# Editing a nanobody against a DUF3221 domain-containing protein

The target is a DUF3221 domain-containing protein from an unclassified Geomicrobium.

Target sequence: MRILLPLILIIFLAACNDDDLSIFSGNVTEITSANNNFKWVYVEQENEGNEDETTIIFSVPPEMHEEIEVGDDITVYYDEYVGRNDSLPPQQFGVERIEFTGN

Starting nanobody, numbered sequentially along the chain: QVQLVESGGGSVQAGGSLRLSCAASGSISNILSMGWYRQAPGKQRELVAAITDSGYIFYADFVKGRFTISRDNAKNTVYLQMNSLKPEDTAVYYCKAAVILESSDTGYDDYWGQGTQVTVSS

Co-folded model of the target and the binder:
């Protein structure tokens, strides 16, 4: 439990949850099916400078992936402590929210 | 500085149940998450289930309601109740914990158990 916030505004409550989440922004380059209507969503961050850690594959639950299309620019909010599979690219779990940053 | 000790693996016929346990010990300030991975021969290690310190619970899609993860915070122990086991569940199951050490200023590290074999025969 991290924060107390006034919420009518609150506004901050959702932000409290977001303060604990990792963030990755990029372009959706591929979407493939997974079991139980989950999707693997490939997100590539083109301006990642030093290493080729430019793509993360997110496991996205059904309620979140219906509007995602290849070519979208999105920001993925995820709880990294849930874990990942160390494939290349890595498959990351724990997605809690996706925001569209532009098409 | 942190040890994870798994127990509860073994052999069972399809449809059977097993309960895995994993206890963390050492110089621990906080455990941010605990979870289970599995690795079958010739396959990549894959996440099965995880539970975070906020109480969020994740299950991989292949679990399909058959497994239940739980945690006893007083004992720094995580459990995996595995029901309706299938031959496809045969693997070495590893416990993983994301831990902040009492001596650490740099955030968390992941720690792994030694693995416990689960074998499900048809």
């Amino acid at each position: 439990m991290r924060i107390l916030l006034p919420l009518i505004l609150i506004i901050f409550l959702a932000a409290c949850n977001d303060d604990d989440l990792s963030i990755f922004s990029g372009n959706v380059t591929e979407i493939t099916s997974a079991n139980n209507n989950f999707k693997w969503v490939y997100v590539e961050q083109e301006n990642e400078g030093n290493e080729d850690e430019t793509t993360i594959i997110f496991s996205v639950p059904p309620e979140m992936h219906e509007e995602i299309e290849v070519g979208d620019d999105i920001t993925v909010y995820y709880d990294e402590y849930v874990g990942r599979n160390d494939s290349l690219p890595p498959q990351q779990f724990g997605v809690e929210r996706i925001e569209f940053t532009g098409n | 500085q942190v040890q994870l000790v798994e127990s509860g693996g073994g052999s069972v016929q399809a449809g059977g149940s097993l309960r895995l346990s994993c206890a963390a010990s050492g110089s621990i300030s906080n455990i941010l998450s605990m979870g289970w991975y599995r690795q079958a021969p010739g396959k990549q290690r894959e996440l099965v289930a995880a539970i975070t310190d906020s109480g969020y619970i994740f299950y991989a899609d292949f679990v399909k309601g058959r497994f239940t993860i739980s945690r006893d915070n007083a004992k720094n122990t995580v459990y995996l109740q595995m029901n309706s086991l299938k031959p496809e569940d045969t693997a070495v199951y590893y416990c993983k914990a994301a831990v902040i050490l009492e001596s650490s200023d740099t955030g968390y590290d992941d720690y792994w158990g030694q693995g416990t074999q689960v074998t499900v025969s048809s």

All structures and effects on binding described here are computed predictions, and none has been tested by experiment.

## Trial 1: Thr52 to His and Phe58 to Tyr

Next to the starting design, the variant with Thr52 to His and Phe58 to Tyr is predicted to bind the target worse. In the binder's CDR2, Thr52 originally grazes target Asp79 and Val82, while Phe58 rests against the hydrophobic target residues Val82 and Phe93. The variant cannot be placed reliably on the target, and the effects of the two edits cannot be separated. Neither is kept.

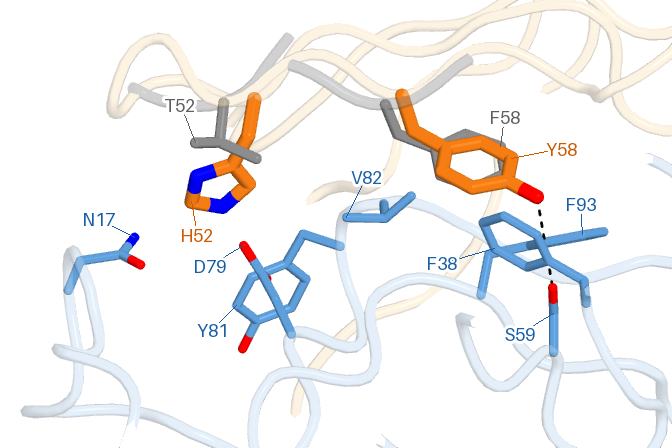
Thr52 to His and Phe58 to Tyr, with old side chains in gray, new ones in orange, and target residues including Asp79, Val82 and Phe93 in blue. The close-ups each come from a single predicted structure, whose polar contacts are dashed; the text counts only contacts that most of the models share.

## Trial 2: Ile100 to Leu

Ile100 to Leu likely favors complex formation, according to the prediction. Neither side chain at this CDR3 position holds a steady contact with the target, so the effect is probably indirect. Elsewhere, binder Asp61 gains contact with target Phe38, while binder Tyr108 loses its hydrogen bond to target Glu80. The Leu100 variant becomes the running best.

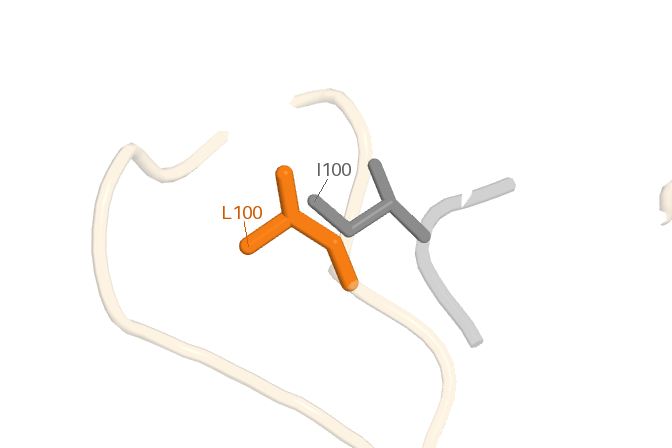
Ile100 to Leu, with no target residue close enough to draw.

## Trial 3: Leu32 to Glu and Phe58 to Arg

One would expect the variant with Leu32 to Glu and Phe58 to Arg to bind far more weakly than the running best. Leu32 in CDR1 lies against target Tyr81, and binder Phe58 covers target Val82 and Phe93. With both replaced by charged residues, no dependable pose emerges. Burying arginine against that hydrophobic pair may be costly, although the trial isolates neither edit. Both are dropped.

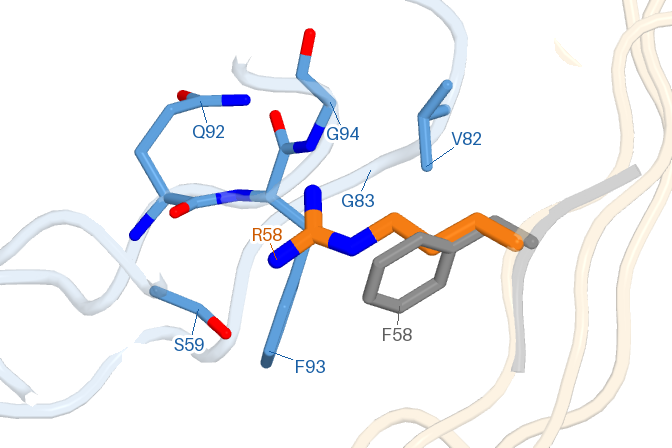
Phe58 to Arg, laid onto the earlier pose near target Val82, Gly83 and Phe93.

## Trial 4: Asn30 to Ile and Asp105 to Pro

Introduced together into this binder, Asn30 to Ile and Asp105 to Pro are a predicted setback for binding. These CDR1 and CDR3 positions make no steady target contact before or after. The pose shifts, however, and target Asn36 loses both its hydrogen bond with the backbone of binder Asp61 and its contact with binder Lys64. Altered loop shape could be responsible. The running best is unchanged.

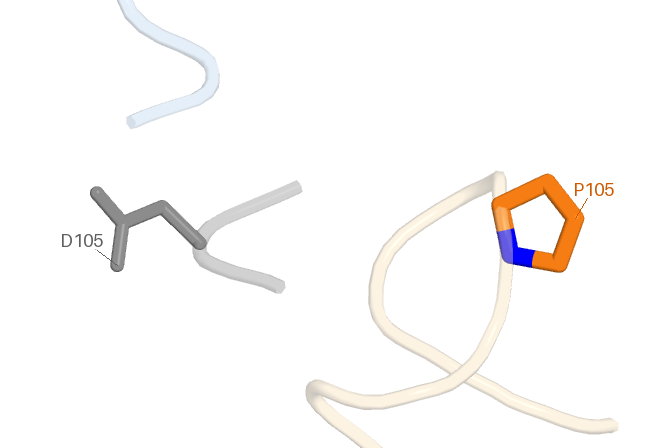
Asp105 to Pro, with the old binder laid onto the new pose and no target residue nearby.

## Trial 5: Ser33 to Gly

Next to the running best, the Ser33 to Gly variant is predicted to bind worse. Ser33 in CDR1 sits against target Tyr81 and hydrogen-bonds to its backbone, whereas glycine only brushes that residue. Binder Thr52 settles onto target Tyr81 and Val82, but this apparently does not make up for the missing serine interactions. Ser33 stays.

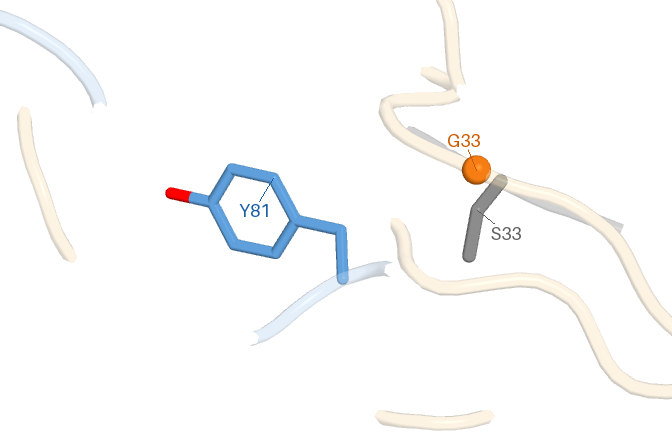
Ser33 to Gly beside target Tyr81.

## Trial 6: Ser33 to Tyr

Ser33 to Tyr is predicted to strongly disfavor complex formation. Where serine hydrogen-bonds to the backbone of target Tyr81, the tyrosine variant finds no reliable pose. Tyrosine also has a hydroxyl, but carries it at the far end of a ring that is probably too large for this spot. The edit is discarded.

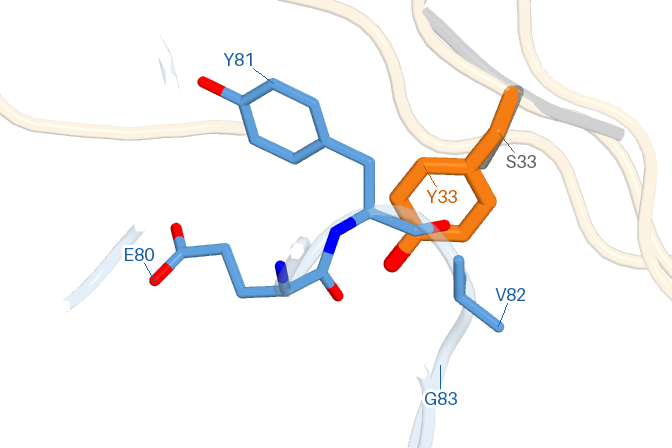
Ser33 to Tyr, laid onto the earlier pose near target Glu80, Tyr81, Val82 and Gly83.

## Trial 7: Tyr59 to Leu

One would expect the Tyr59 to Leu variant, compared with the running best, to bind more weakly. Neither residue at this CDR2 position steadily touches the target, yet nearby binder Asp61 and Lys64 lose their contacts with target Phe38 and Asn36, respectively. The tyrosine may help hold this stretch of the nanobody in position, and it is retained.

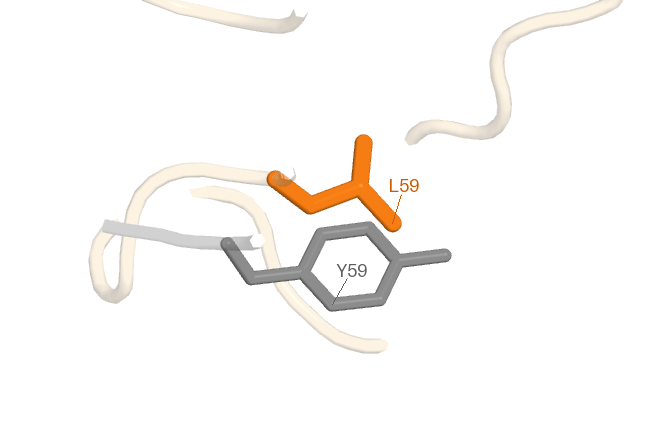
Tyr59 to Leu, with no target residue within drawing range.

## Trial 8: Ser103 to Asp and Gly107 to Pro

In this binder, Ser103 to Asp with Gly107 to Pro is a computed setback for binding. Both CDR3 positions lack steady target contacts in either form. Binder Tyr108 regains its hydrogen bond to target Glu80, but binder Asp61 and Lys64 come away from target Phe38 and Asn36. The added charge or the stiffer backbone could reshape the loop. Neither edit is carried forward.

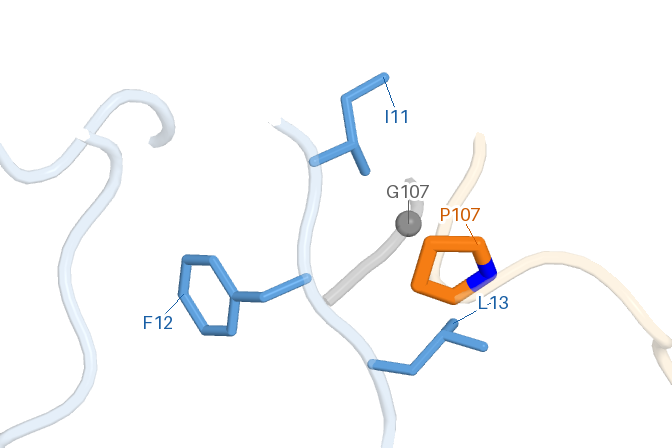
Gly107 to Pro, with the old binder laid onto the new pose and target Ile11, Phe12 and Leu13 shown.

## Trial 9: Leu100 to Val

Next to the running best, the Leu100 to Val variant is modelled as binding worse. Valine, like leucine, makes no steady target contact. Again the hydrogen bond from binder Tyr108 to target Glu80 returns, while binder Asp61 and Lys64 lose touch with target Phe38 and Asn36. Valine and the original isoleucine both branch close to the backbone, which may suit this loop less well. Leu100 stays.

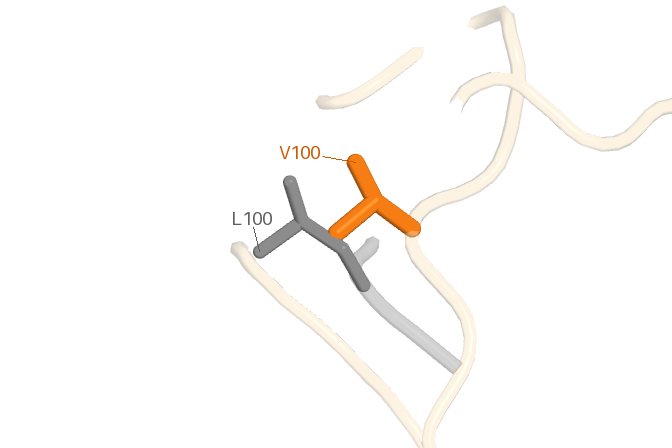
Leu100 to Val, with no target residue near enough to show.

## Trial 10: Tyr56 to Met and Phe58 to Tyr

Together, Tyr56 to Met and Phe58 to Tyr are predicted to strongly favor complex formation. Binder position 56 only skims target Glu96, before and after. Binder Tyr58 keeps the contact with target Val82, trades target Phe93 for Gly94, and adds a hydrogen bond to target Glu96. Elsewhere, binder Asp61 reaches target Ala34, and binder Lys96 hydrogen-bonds to the backbone of target Tyr81 and Val82.

Tyrosine plausibly suits a hydrophobic patch with an acidic edge, but neither edit can take the credit alone. Phe58 to Tyr also features in the unfavorable pair of trial 1, so the surrounding sequence matters. Both edits enter the running best.

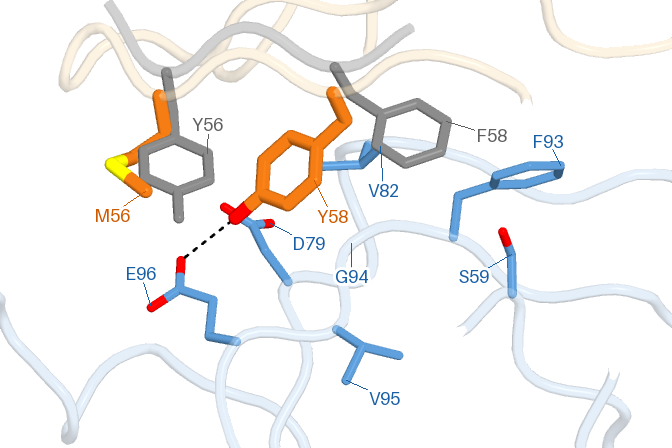
Tyr56 to Met and Phe58 to Tyr near target Val82, Phe93, Gly94 and Glu96.

## Trial 11: Ser33 to Met

One would expect the Ser33 to Met variant to bind far more weakly than the running best. Methionine cannot reproduce the serine hydroxyl's hydrogen bond to the backbone of target Tyr81, and the variant has no trustworthy pose. Taken with glycine and tyrosine, this suggests that the position needs a side chain both small and polar. Serine is kept.

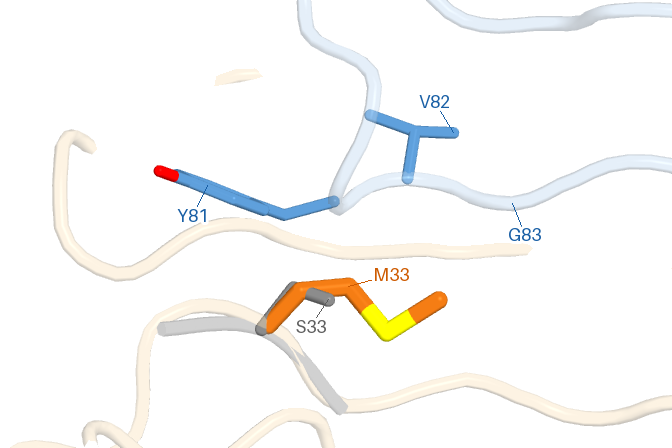
Ser33 to Met, laid onto the earlier pose near target Tyr81, Val82 and Gly83.

## Trial 12: Asn30 to Phe and Tyr58 to Phe

Introduced into this binder, Asn30 to Phe and Tyr58 to Phe are a large predicted setback for binding. Binder Asn30 has no steady target contact, while the edit at 58 removes the hydroxyl that bonds to target Glu96. The variant's placement is uncertain. Earlier designs dock with Phe58, so the lost hydroxyl need not be the cause, and the bulky ring at 30 may contribute. Both edits are dropped.

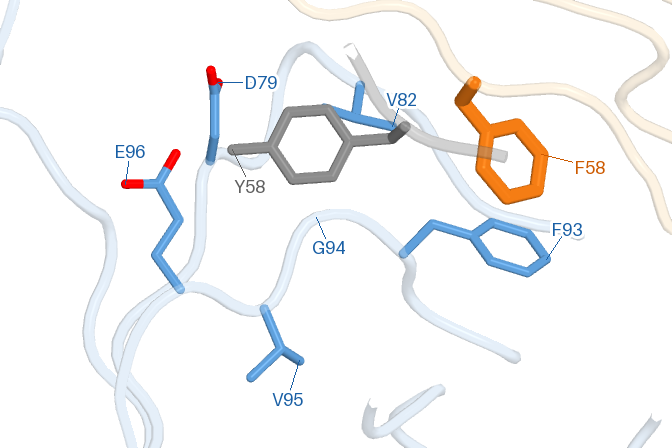
Tyr58 to Phe near target Val82, Phe93, Gly94 and Glu96.

## Trial 13: Leu32 to Gln and Leu100 to Glu

Next to the running best, the variant with Leu32 to Gln and Leu100 to Glu is predicted to bind better. Binder Gln32 preserves leucine's contact with target Tyr81, and binder Glu100 now leans on that tyrosine too, which Leu100 does not steadily reach. Both new side chains may lay their methylene groups against the ring while leaving their polar ends in water. Their separate contributions are unknown, and both join the running best.

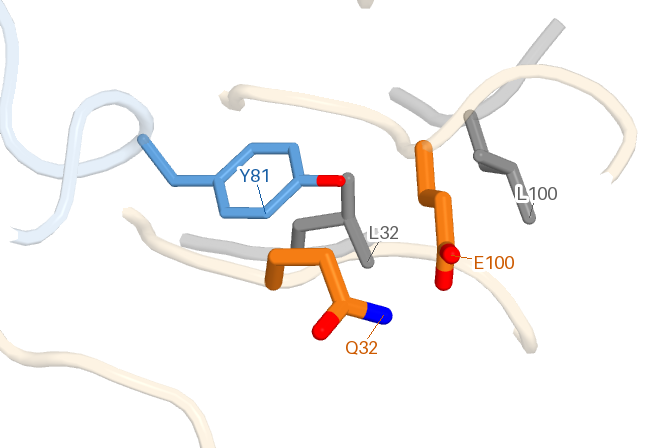
Leu32 to Gln and Leu100 to Glu beside target Tyr81.

## Trial 14: Thr106 to Asp

Thr106 to Asp likely leaves complex formation about unaffected in the model. Neither residue at this CDR3 position engages the target steadily, so the added charge presumably faces solvent. The running best keeps Thr106.

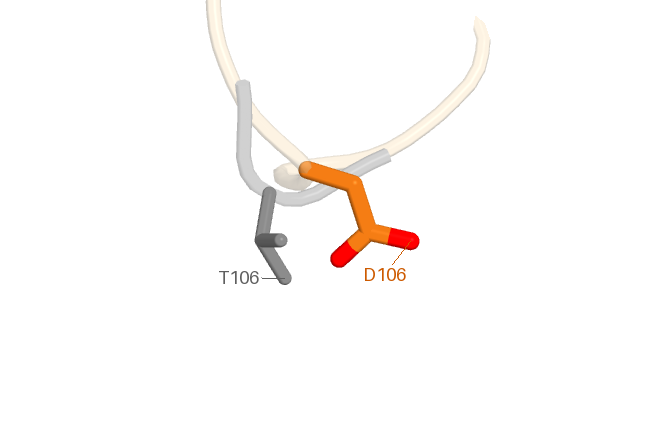
Thr106 to Asp, with no target residue close enough to draw.

## Trial 15: Tyr58 to Val

One would expect the Tyr58 to Val variant to bind about as tightly as the running best. Valine gives up the hydrogen bond to target Glu96 and the contact with target Gly94, but nestles against target Val82 and Phe93. Binder Met56 now lies against target Gly94 and Glu96, which may compensate. Neither the ring nor the hydroxyl appears essential in this setting, though the running best retains Tyr58.

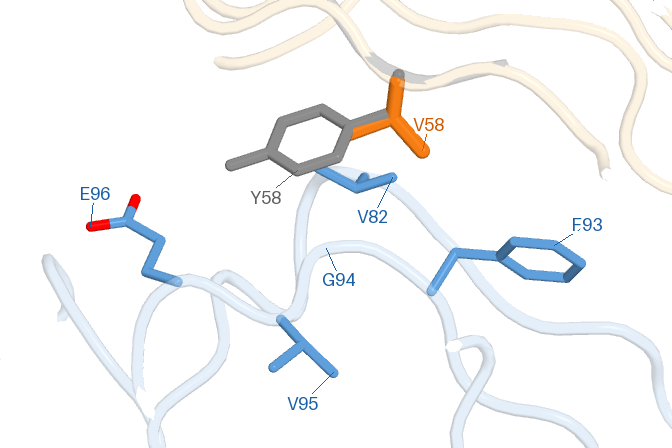
Tyr58 to Val near target Val82, Phe93, Gly94 and Glu96.

## Trial 16: Tyr59 to Lys

Introduced into this binder, Tyr59 to Lys is a major setback for predicted binding. Binder Tyr59 has only a glancing contact with target Phe38, yet the lysine variant yields no reliable pose. So slight a contact does not explain the result. As with leucine in trial 7, the ring's role may be to support the nanobody's own structure. Tyr59 stays.

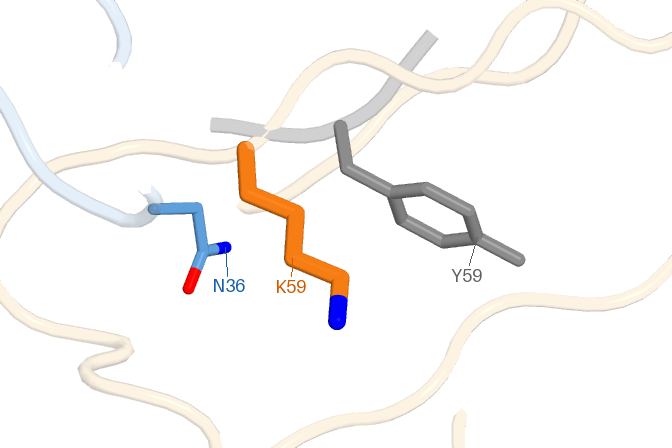
Tyr59 to Lys near target Asn36.

## The final design

The overall best is the design from trial 13, which differs from the start by Leu32 to Gln, Tyr56 to Met, Phe58 to Tyr and Ile100 to Glu. It is predicted to bind far better than the starting nanobody, and its interface is modelled with confidence.

Final sequence: QVQLVESGGGSVQAGGSLRLSCAASGSISNIQSMGWYRQAPGKQRELVAAITDSGMIYYADFVKGRFTISRDNAKNTVYLQMNSLKPEDTAVYYCKAAVELESSDTGYDDYWGQGTQVTVSS

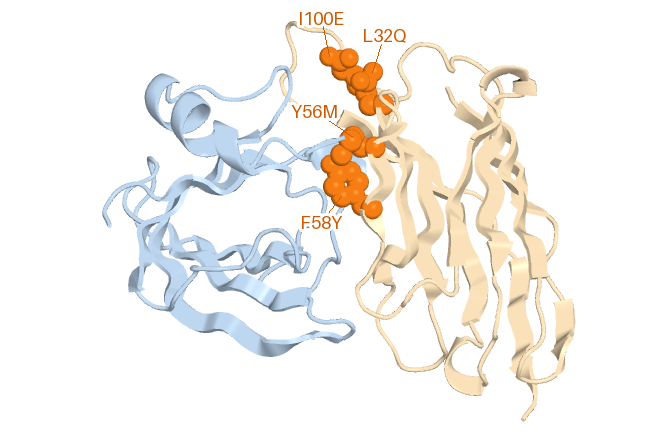
The whole final complex, with the target in pale blue, the binder in pale orange and side chains that differ from the start as orange spheres.

## What this target wants from a binder

The predictions favor a binder that surrounds target Tyr81 and hydrogen-bonds to the backbone of its short helical segment. Binder Gln32, Ser33, Ala98, Glu100 and Tyr108 all contact that tyrosine, while binder Ser33, Lys96 and Tyr108 supply the hydrogen bonds. Position 33 does best with small, polar serine. Longer polar side chains at 32 and 100 are favored as a pair.

At binder position 58, the predictions favor an uncharged side chain that covers target Val82. With Met56 alongside, tyrosine and valine serve about equally well.

The framework also carries much of the modelled interface, although its contacts are not edited directly. Binder Tyr37 hydrogen-bonds to the backbone of target Arg84, and hydrophobic binder Leu47 covers target Val82, Gly83 and Phe93. Binder Asp61 engages target Ala34, Asn35, Asn36 and Phe38, with binder Lys64 also against Asn36.

The predictions argue against glycine or bulky residues at binder position 33, against replacing Tyr59 with leucine or lysine, and against valine or isoleucine at 100. Arginine at 58, histidine at 52, hydrophobic residues at 30 and prolines in CDR3 are also suspect, though each appears only in paired edits. Even edits away from the interface deserve care, since several unfavorable ones loosen the contacts around target Asn36 and Phe38.